# Nanobody mutations at the interface with a phage terminase small subunit

The target is a putative P27-family phage terminase small subunit from Alphaproteobacteria, possibly a single domain of that protein.

Target sequence: MNKPRQPRYADIFRGDAEKEAEAKAVWHEVVGELDEKGLITETRLKIADRYARACAEYAVLYPIAASEGPVKTGPNGGDVFNFNWSACEKLNDRMAKFEDQLRLDLRHSDVSEKPAPANPTKADDYLD

Starting nanobody (VHH) sequence: QVQLVESGGGLVQAGGSLRLSCAASGFTLSNYITAWFRRAPGKEREFVAAISSSLGRTFYTDSVKGRFTISRDHAKNTVSLQMNSLRPEDTAVYYCATIDEESKKVYWGQGTRVTVSA

Predicted starting complex, target first:
């Protein structure tokens, strides 16, 4: 099977080379894993793209938010929740959701073997 | 009603350690982001460390990374800042803050003074 076509991250992240590079790296890693497992579908590729974009946004925003902390001075001089911190928390939530939807495949680095239960008789026993 | 009380400040020699504590009453700390900020004489308040609400992720400014550890004790409803390898530049009043992500409101404690002598 030919490799699925990568989204045009250069166009999507025009002017932001760091986001472009991160999105490319994540997309290739995720789609490579899906391909090895024979799991490529249109739906999973759309999720992989959204995941790559979220990861790219997070990678650039996180150092800024981490250095600033969760509180900033607002326009009226009062203390408010830092928008950059809020955005990072929302990105983390979306990234975790996409990881679950792509399945745990990123958590199971060994695609050739299933997690073994304490009783190893089990792959053939999981008939639906 | 939200109330935060910091404790544990004091005088310590460079290289020493202190443990700050932030005790909450009127709410459960684990439902909020909790952060430590500090203000050194003549300087603006700066971020030190934070712990996120649900997952307990921790964050540190670069100058304290590896030396300070923020942690949460659910049973005591406290957040602590373990400060090791203290340096004179860590001298400041340290403030505990909680942040309600939904209302965007920030609640501060009164501060606790830390002085690190050479």
């Amino acid at each position: 099977m030919n490799k699925p076509r990568q989204p045009r991250y250069a166009d999507i992240f025009r002017g932001d080379a760091e986001k472009e590079a991160e999105a490319k790296a994540v997309w290739h890693e995720v789609v490579g894993e899906l391909d090895e497992k024979g799991l490529i579908t249109e739906t999973r590729l759309k999720i992989a793209d959204r995941y790559a974009r979220a990861c790219a946004e997070y990678a650039v925003l996180y150092p800024i938010a981490a250095s600033e902390g969760p509180v900033k001075t607002g326009p009226n001089g009062g203390d408010v929740f830092n928008f950059n911190w809020s955005a990072c928390e929302k990105l983390n939530d979306r990234m975790a959701k996409f990881e679950d939807q792509l399945r745990l495949d990123l958590r199971h680095s060994d695609v050739s073997e299933k997690p073994a239960p304490a009783n190893p008789t089990k792959a053939d026993d999981y008939l639906d | 009603q939200v109330q935060l009380v910091e404790s544990g400040g004091g005088l310590v020699q460079a290289g020493g350690s202190l443990r700050l504590s932030c005790a909450a009453s009127g709410f459960t700390l684990s439902n909020y982001i909790t952060a430590w900020f500090r203000r050194a004489p003549g300087k603006e308040r700066e971020f030190v460390a934070a712990i996120s609400s649900s997952l307990g992720r921790t964050f540190y400014t670069d100058s304290v990374k590896g030396r300070f550890t923020i942690s949460r004790d659910h049973a005591k409803n406290t957040v602590s800042l373990q400060m090791n390898s203290l340096r004179p530049e860590d001298t400041a009043v340290y403030y505990c803050a909680t942040i309600d992500e939904e209302s965007k409101k920030v609640y501060w404690g009164q501060g606790t003074r830390v002085t690190v002598s050479a």

The site comprises helical residues (including Y62, W85, E89, N92 and D93), strand residues (including V71, D79 and F81) and the G69–P70 loop. Numbering is sequential along each chain rather than by an antibody scheme, and all mutations are in the binder.

Every structure and binding effect described here is computed, not measured. Each trial is compared with the parent, the best design up to that point.

## CDR2 and the helix around target D93

Trial 1 makes L55->K in CDR2. The starting design cannot be placed reliably on the target, so the contacts of L55 are unknown. Under this mutation, the interface is predicted to become stronger. K55 only grazes target D93, although its charge may suit this acidic region. The variant becomes the parent.

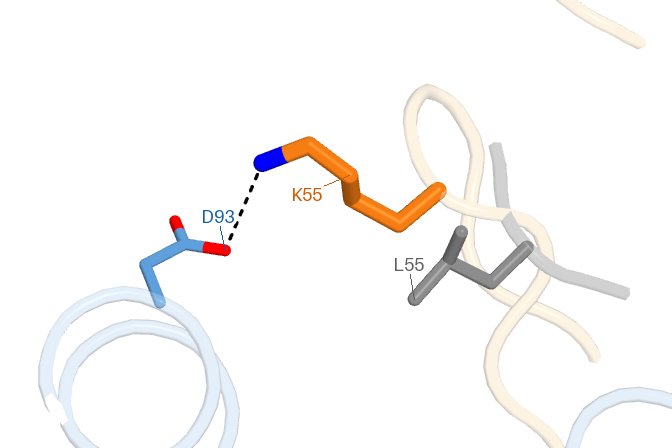
L55->K near target D93, with the old side chain gray, the new one orange and target residues blue. Each close-up shows one of several predicted models, with close polar atoms joined by dashes; some don't hold up in repeat predictions, and the text doesn't count them.

Trial 2 combines K55->G, G56->R, R57->S and E101->I. In the parent, K55 grazes target D93, G56 has no stable partner, and E101 of CDR3 rests on target F81. R57 forms salt bridges with target E89 and D93 and a hydrogen bond to the N92 backbone. With these mutations, the complex is expected to form less readily. No reliable pose emerges, and the individual effects cannot be separated.

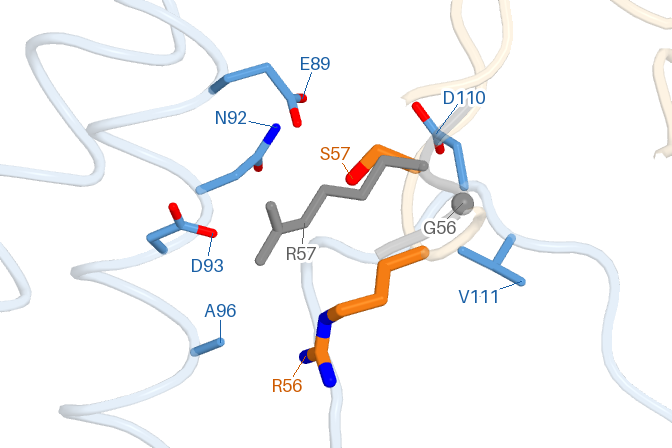
R57->S and G56->R, overlaid on the parent's pose, with target E89, N92, D93 and D110.

Trial 3 tests R57->Y, replacing the arginine that pairs with target E89 and D93. The variant is predicted to perform on par with the parent, which is retained. Y57 keeps the packing and backbone hydrogen bond with target N92, but the salt bridges disappear, as does the contact of binder F59 with target E89. A large polar aromatic can apparently stand in for the charge.

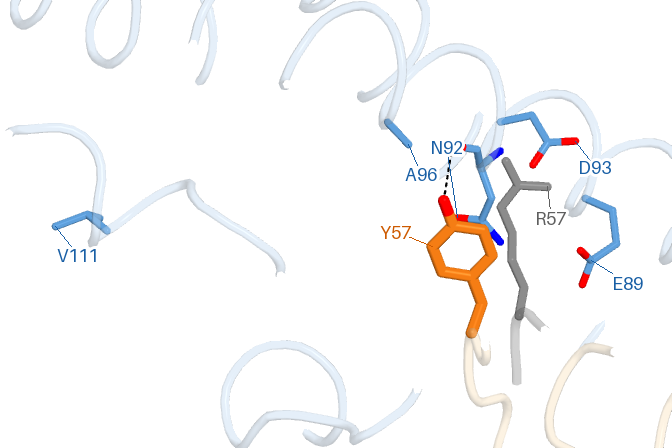
R57->Y with target E89, N92 and D93.

Trial 4 pairs A50->F with R57->H. A50 lies against target P70, while R57 engages target E89, N92 and D93. Modelled binding moves downward relative to the parent, and the pose becomes uncertain. Phenylalanine may crowd P70, or histidine may be too short to replace arginine.

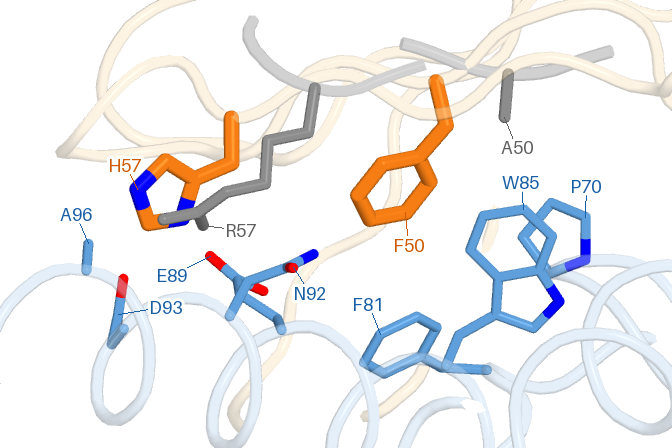
R57->H and A50->F with target P70, W85, E89 and D93.

Trial 5 applies R57->M alone to the same salt-bridging arginine. In the prediction, this seems to hurt binding, and no dependable pose is found. Methionine is long but lacks both charge and a side-chain hydrogen-bond donor, suggesting that length alone is insufficient against this polar helix.

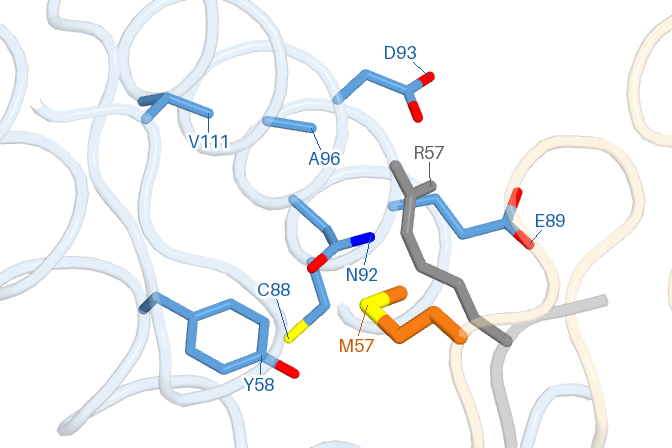
R57->M with target E89, N92, D93 and A96.

## CDR3, the target strands and the CDR2 flank

Trial 6 isolates E101->I, at the CDR3 residue resting on target F81. Predicted affinity goes down, and the binder can no longer be placed with confidence. The F81 contact does not explain this, since isoleucine ordinarily suits an aromatic neighbor.

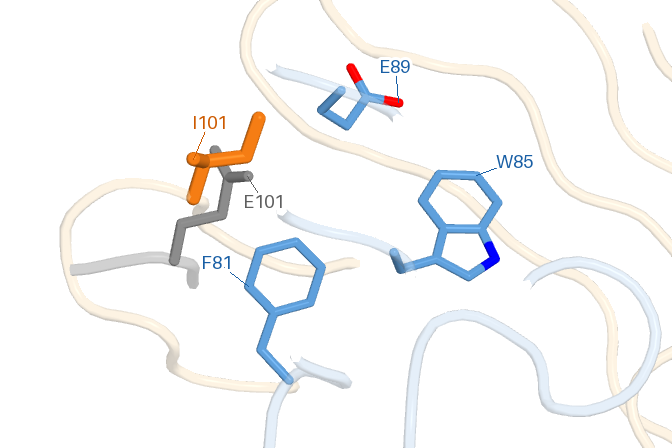
E101->I with target F81, W85 and E89.

Trial 7 introduces T58->I and V106->I. T58 contacts target D110 and hydrogen-bonds to its backbone, while V106 lies against target V71 and D79. Under these mutations, the computed interface becomes stronger, and both are carried forward. I106 additionally reaches target V80, whereas I58 only brushes target Y62, S112 and E113. Binder framework residues F37 and W108 gain contact with target V71, and R57 loses its hydrogen bond to target N92. Fuller hydrophobic coverage of the strands is a plausible cause, though neither mutation is tested alone.

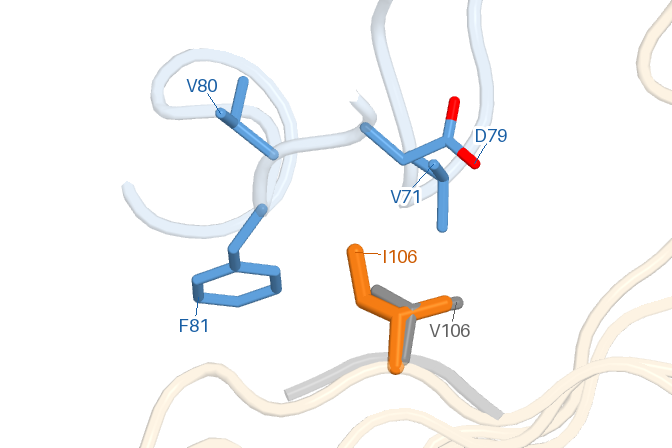
V106->I with target V71, D79, V80 and F81, the old binder overlaid on the new pose.

Trial 8 makes T34->S, R57->Y, I58->T and I99->V. T34 in CDR1 has no stable partner, R57 holds its salt bridges, I58 touches the target lightly, and I99 contacts target P70, V71 and F81. The mutated binder is expected to form its complex less readily. S34 stays uninvolved, Y57 meets target N92 and hydrogen-bonds to D93, T58 grazes target Y62, and V99 keeps only F81. Binder F59 also leaves target E89. Reduced packing and lost salt bridges may together account for the decline.

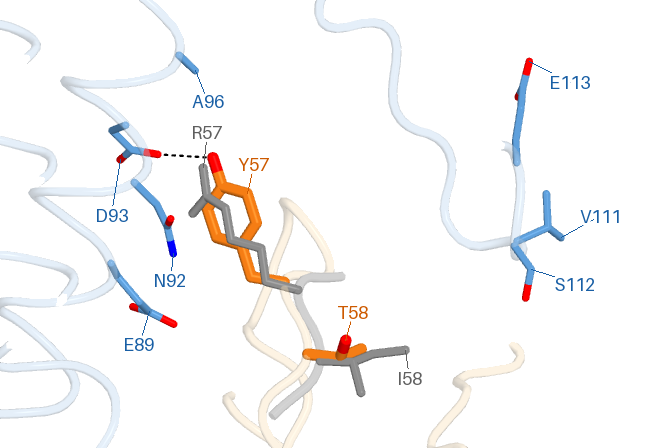
R57->Y and I58->T with target E89, N92, D93, S112 and E113.

Trial 9 combines I58->Y, at a lightly engaged position, with I106->Q, at the residue covering target V71, D79 and V80. The variant is predicted to perform worse than the parent. It adopts a different pose, in which Y58 has no stable partner and Q106 lies against target F81, hydrogen-bonding to its backbone. That bond may be poor compensation for the lost nonpolar packing.

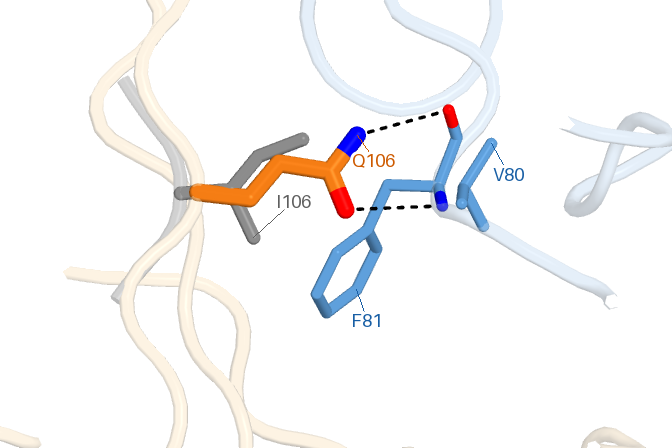
I106->Q with target V80 and F81, the old binder overlaid on the new pose.

Trial 10 tests R57->S, shortening the side chain that reaches target E89, N92 and D93. Per the model, binding moves downward. S57 makes no persistent contact, probably because it cannot span the gap to the helix. A new contact between binder F47 and target W85 does not offset the loss.

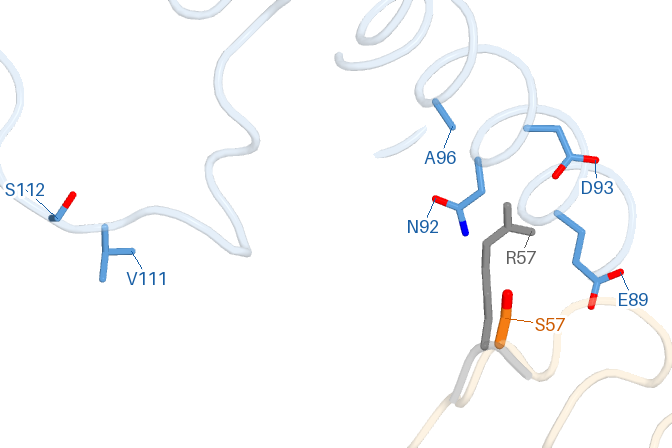
R57->S with target E89, N92 and D93.

## The surface around target P70 and W85, and its edges

Trial 11 makes S52->M, G56->Q, R57->L and F59->L in CDR2. S52 grazes target E89, G56 has no stable partner, R57 holds its salt bridges, and F59 sits against target Y62, W85, C88 and E89. In the prediction, this set seems to hurt binding severely, leaving no reliable pose. Losing both the polar contacts of R57 and the broad ring of F59 is a likely contributor.

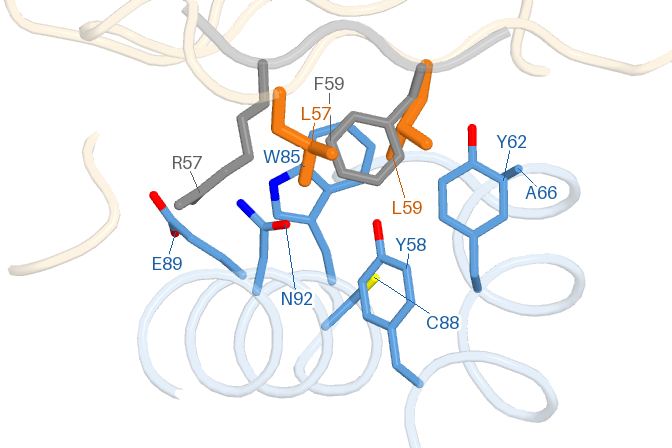
F59->L and R57->L with target Y62, W85, C88, E89 and N92.

Trial 12 pairs A50->Y with S52->K. A50 contacts target P70 and W85, and S52 lies just within reach of target E89. Predicted affinity goes down sharply, and the pose is unresolved. As with phenylalanine in trial 4, a ring at position 50 may not fit, although both trials include a second mutation.

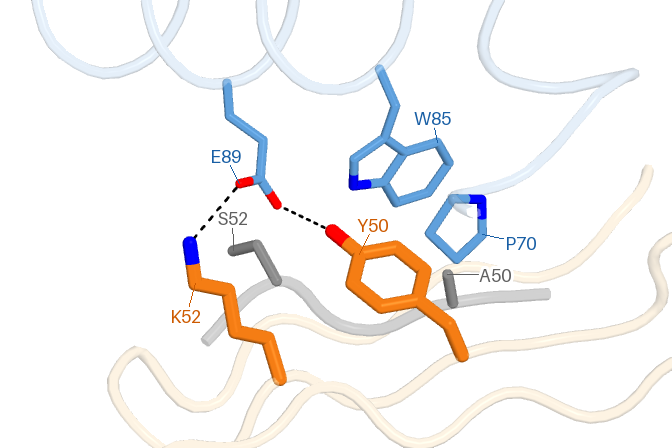
A50->Y and S52->K with target P70, W85 and E89.

Trial 13 introduces G56->D and I106->L. G56 lacks a stable contact, while I106 covers target V71, D79 and V80. Under these mutations, the interface is predicted to become weaker. The pose shifts, D56 finds no partner, and L106 loses V80. Leucine's branching may fit the strands less well, or aspartate may be unfavorable near the acidic helix.

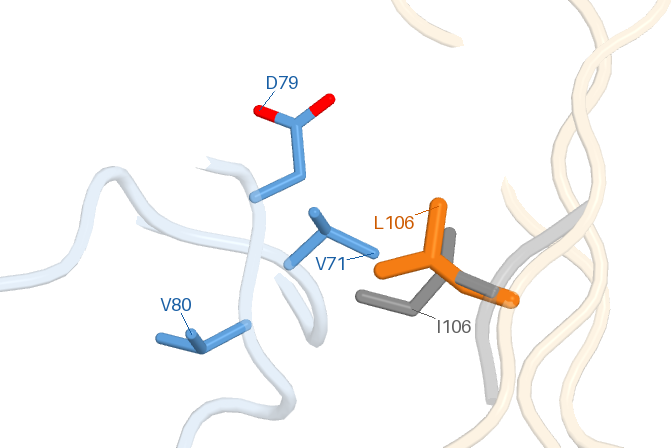
I106->L with target V71, D79 and V80, the old binder overlaid on the new pose.

Trial 14 applies S54->K, R57->W, I99->V and K104->E to the parent from trial 7. S54 has no stable partner and R57 engages target E89, N92 and D93. I99 contacts target P70, V71 and F81, and K104 also touches F81. The complex is expected to form more readily, and all four mutations are kept.

In the shifted pose, W57 lies across target N92, D93 and A96 and hydrogen-bonds to D93. K54 remains free, V99 keeps only F81, and E104 contacts target F81 and F83. Target E89 exchanges its contact with binder F59 for one with S52, and now sits near the like-charged binder E101. The indole's broad face and hydrogen-bond donor may outweigh the lost salt bridges, but its contribution is not isolated.

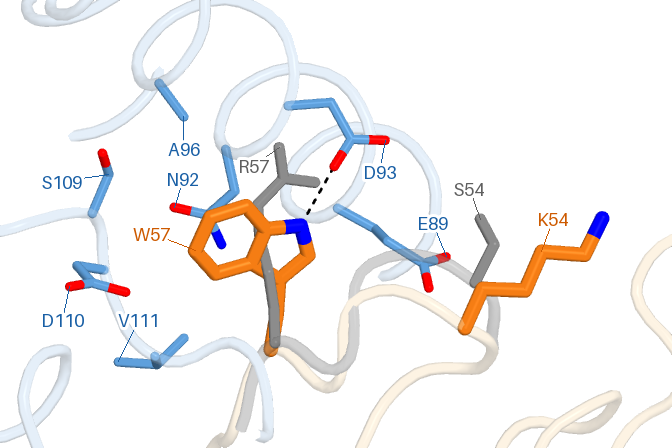
R57->W and S54->K with target E89, N92, D93 and A96.

Trial 15 makes I33->V in CDR1 and S53->A in CDR2. I33 contacts target P70, F81 and W85, and S53 grazes target E89. The variant is predicted to perform better than the parent and replaces it. V33 keeps P70 and W85 but loses F81, while A53 still only brushes E89. These contacts do not explain the gain.

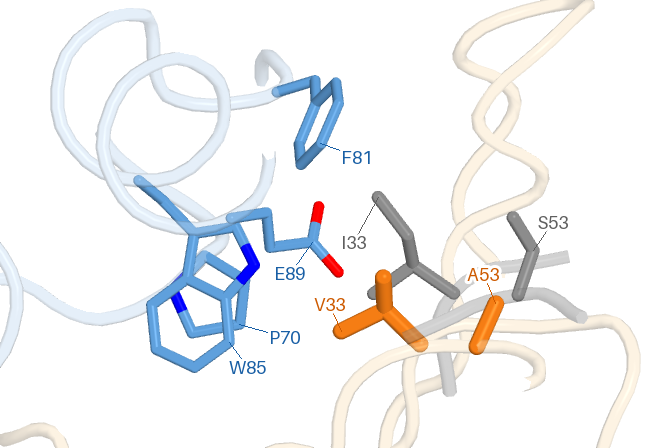
I33->V and S53->A with target P70, F81, W85 and E89.

Trial 16 combines A35->F and F59->D. A35 rests on target P70, and F59 on target Y62, W85 and C88. Modelled binding moves steeply downward, with no dependable pose. Phenylalanine may crowd P70, while aspartate would put a charge against a largely nonpolar patch. Either or both could be responsible.

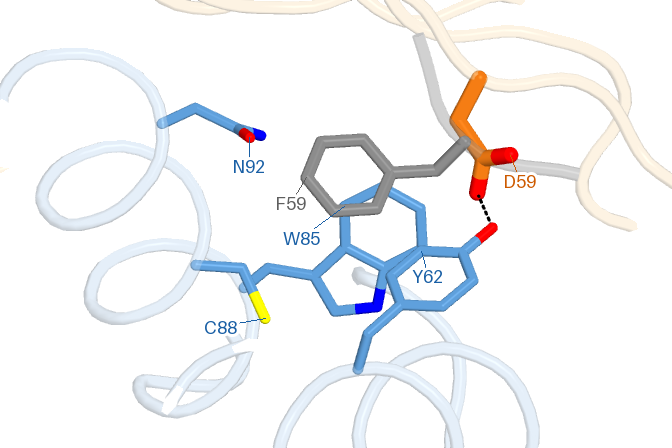
F59->D with target Y62, W85, C88 and N92.

## The whole interface

The best design comes from trial 15 and carries I33->V, S53->A, S54->K, L55->K, R57->W, T58->I, I99->V, K104->E and V106->I. Its predicted binding is far better than that of the starting design, and its interface is modelled with moderate confidence.

Final sequence: QVQLVESGGGLVQAGGSLRLSCAASGFTLSNYVTAWFRRAPGKEREFVAAISAKKGWIFYTDSVKGRFTISRDHAKNTVSLQMNSLRPEDTAVYYCATVDEESEKIYWGQGTRVTVSA

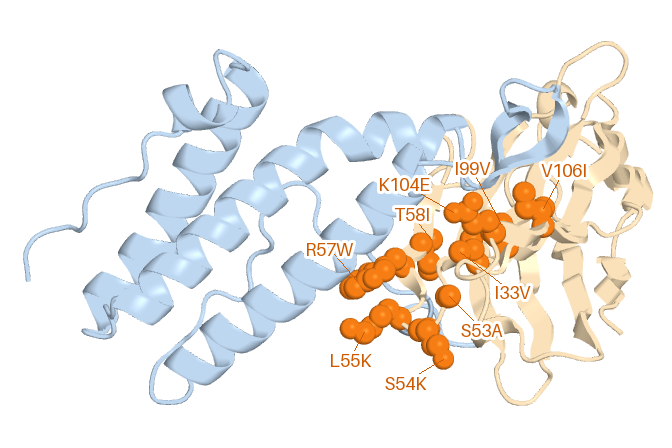
The final complex, with the target pale blue, the binder pale orange and side chains that differ from the start as orange spheres.

The predictions favor small binder residues (V33, A35 and A50) over target P70, flanked by the aromatic F37 and F47, with F59 against target Y62, W85 and C88. Along the strands, they favor the hydrophobic I106 and W108 over target V71 and D79, with binder R45 forming a salt bridge to D79. Binder V99, E101 and E104 surround target F81. Facing the acidic helix, lysine is preferred to leucine at binder position 55, and position 57 appears to need a large side chain that can donate a hydrogen bond: arginine, tyrosine or, as in the best design, tryptophan.

The predictions disfavor serine or methionine at binder position 57 and isoleucine at 101. With less certainty, because the evidence comes from combined mutations, they also argue against bulky rings at 35 or 50, removal of the ring at 59, and glutamine or leucine at 106.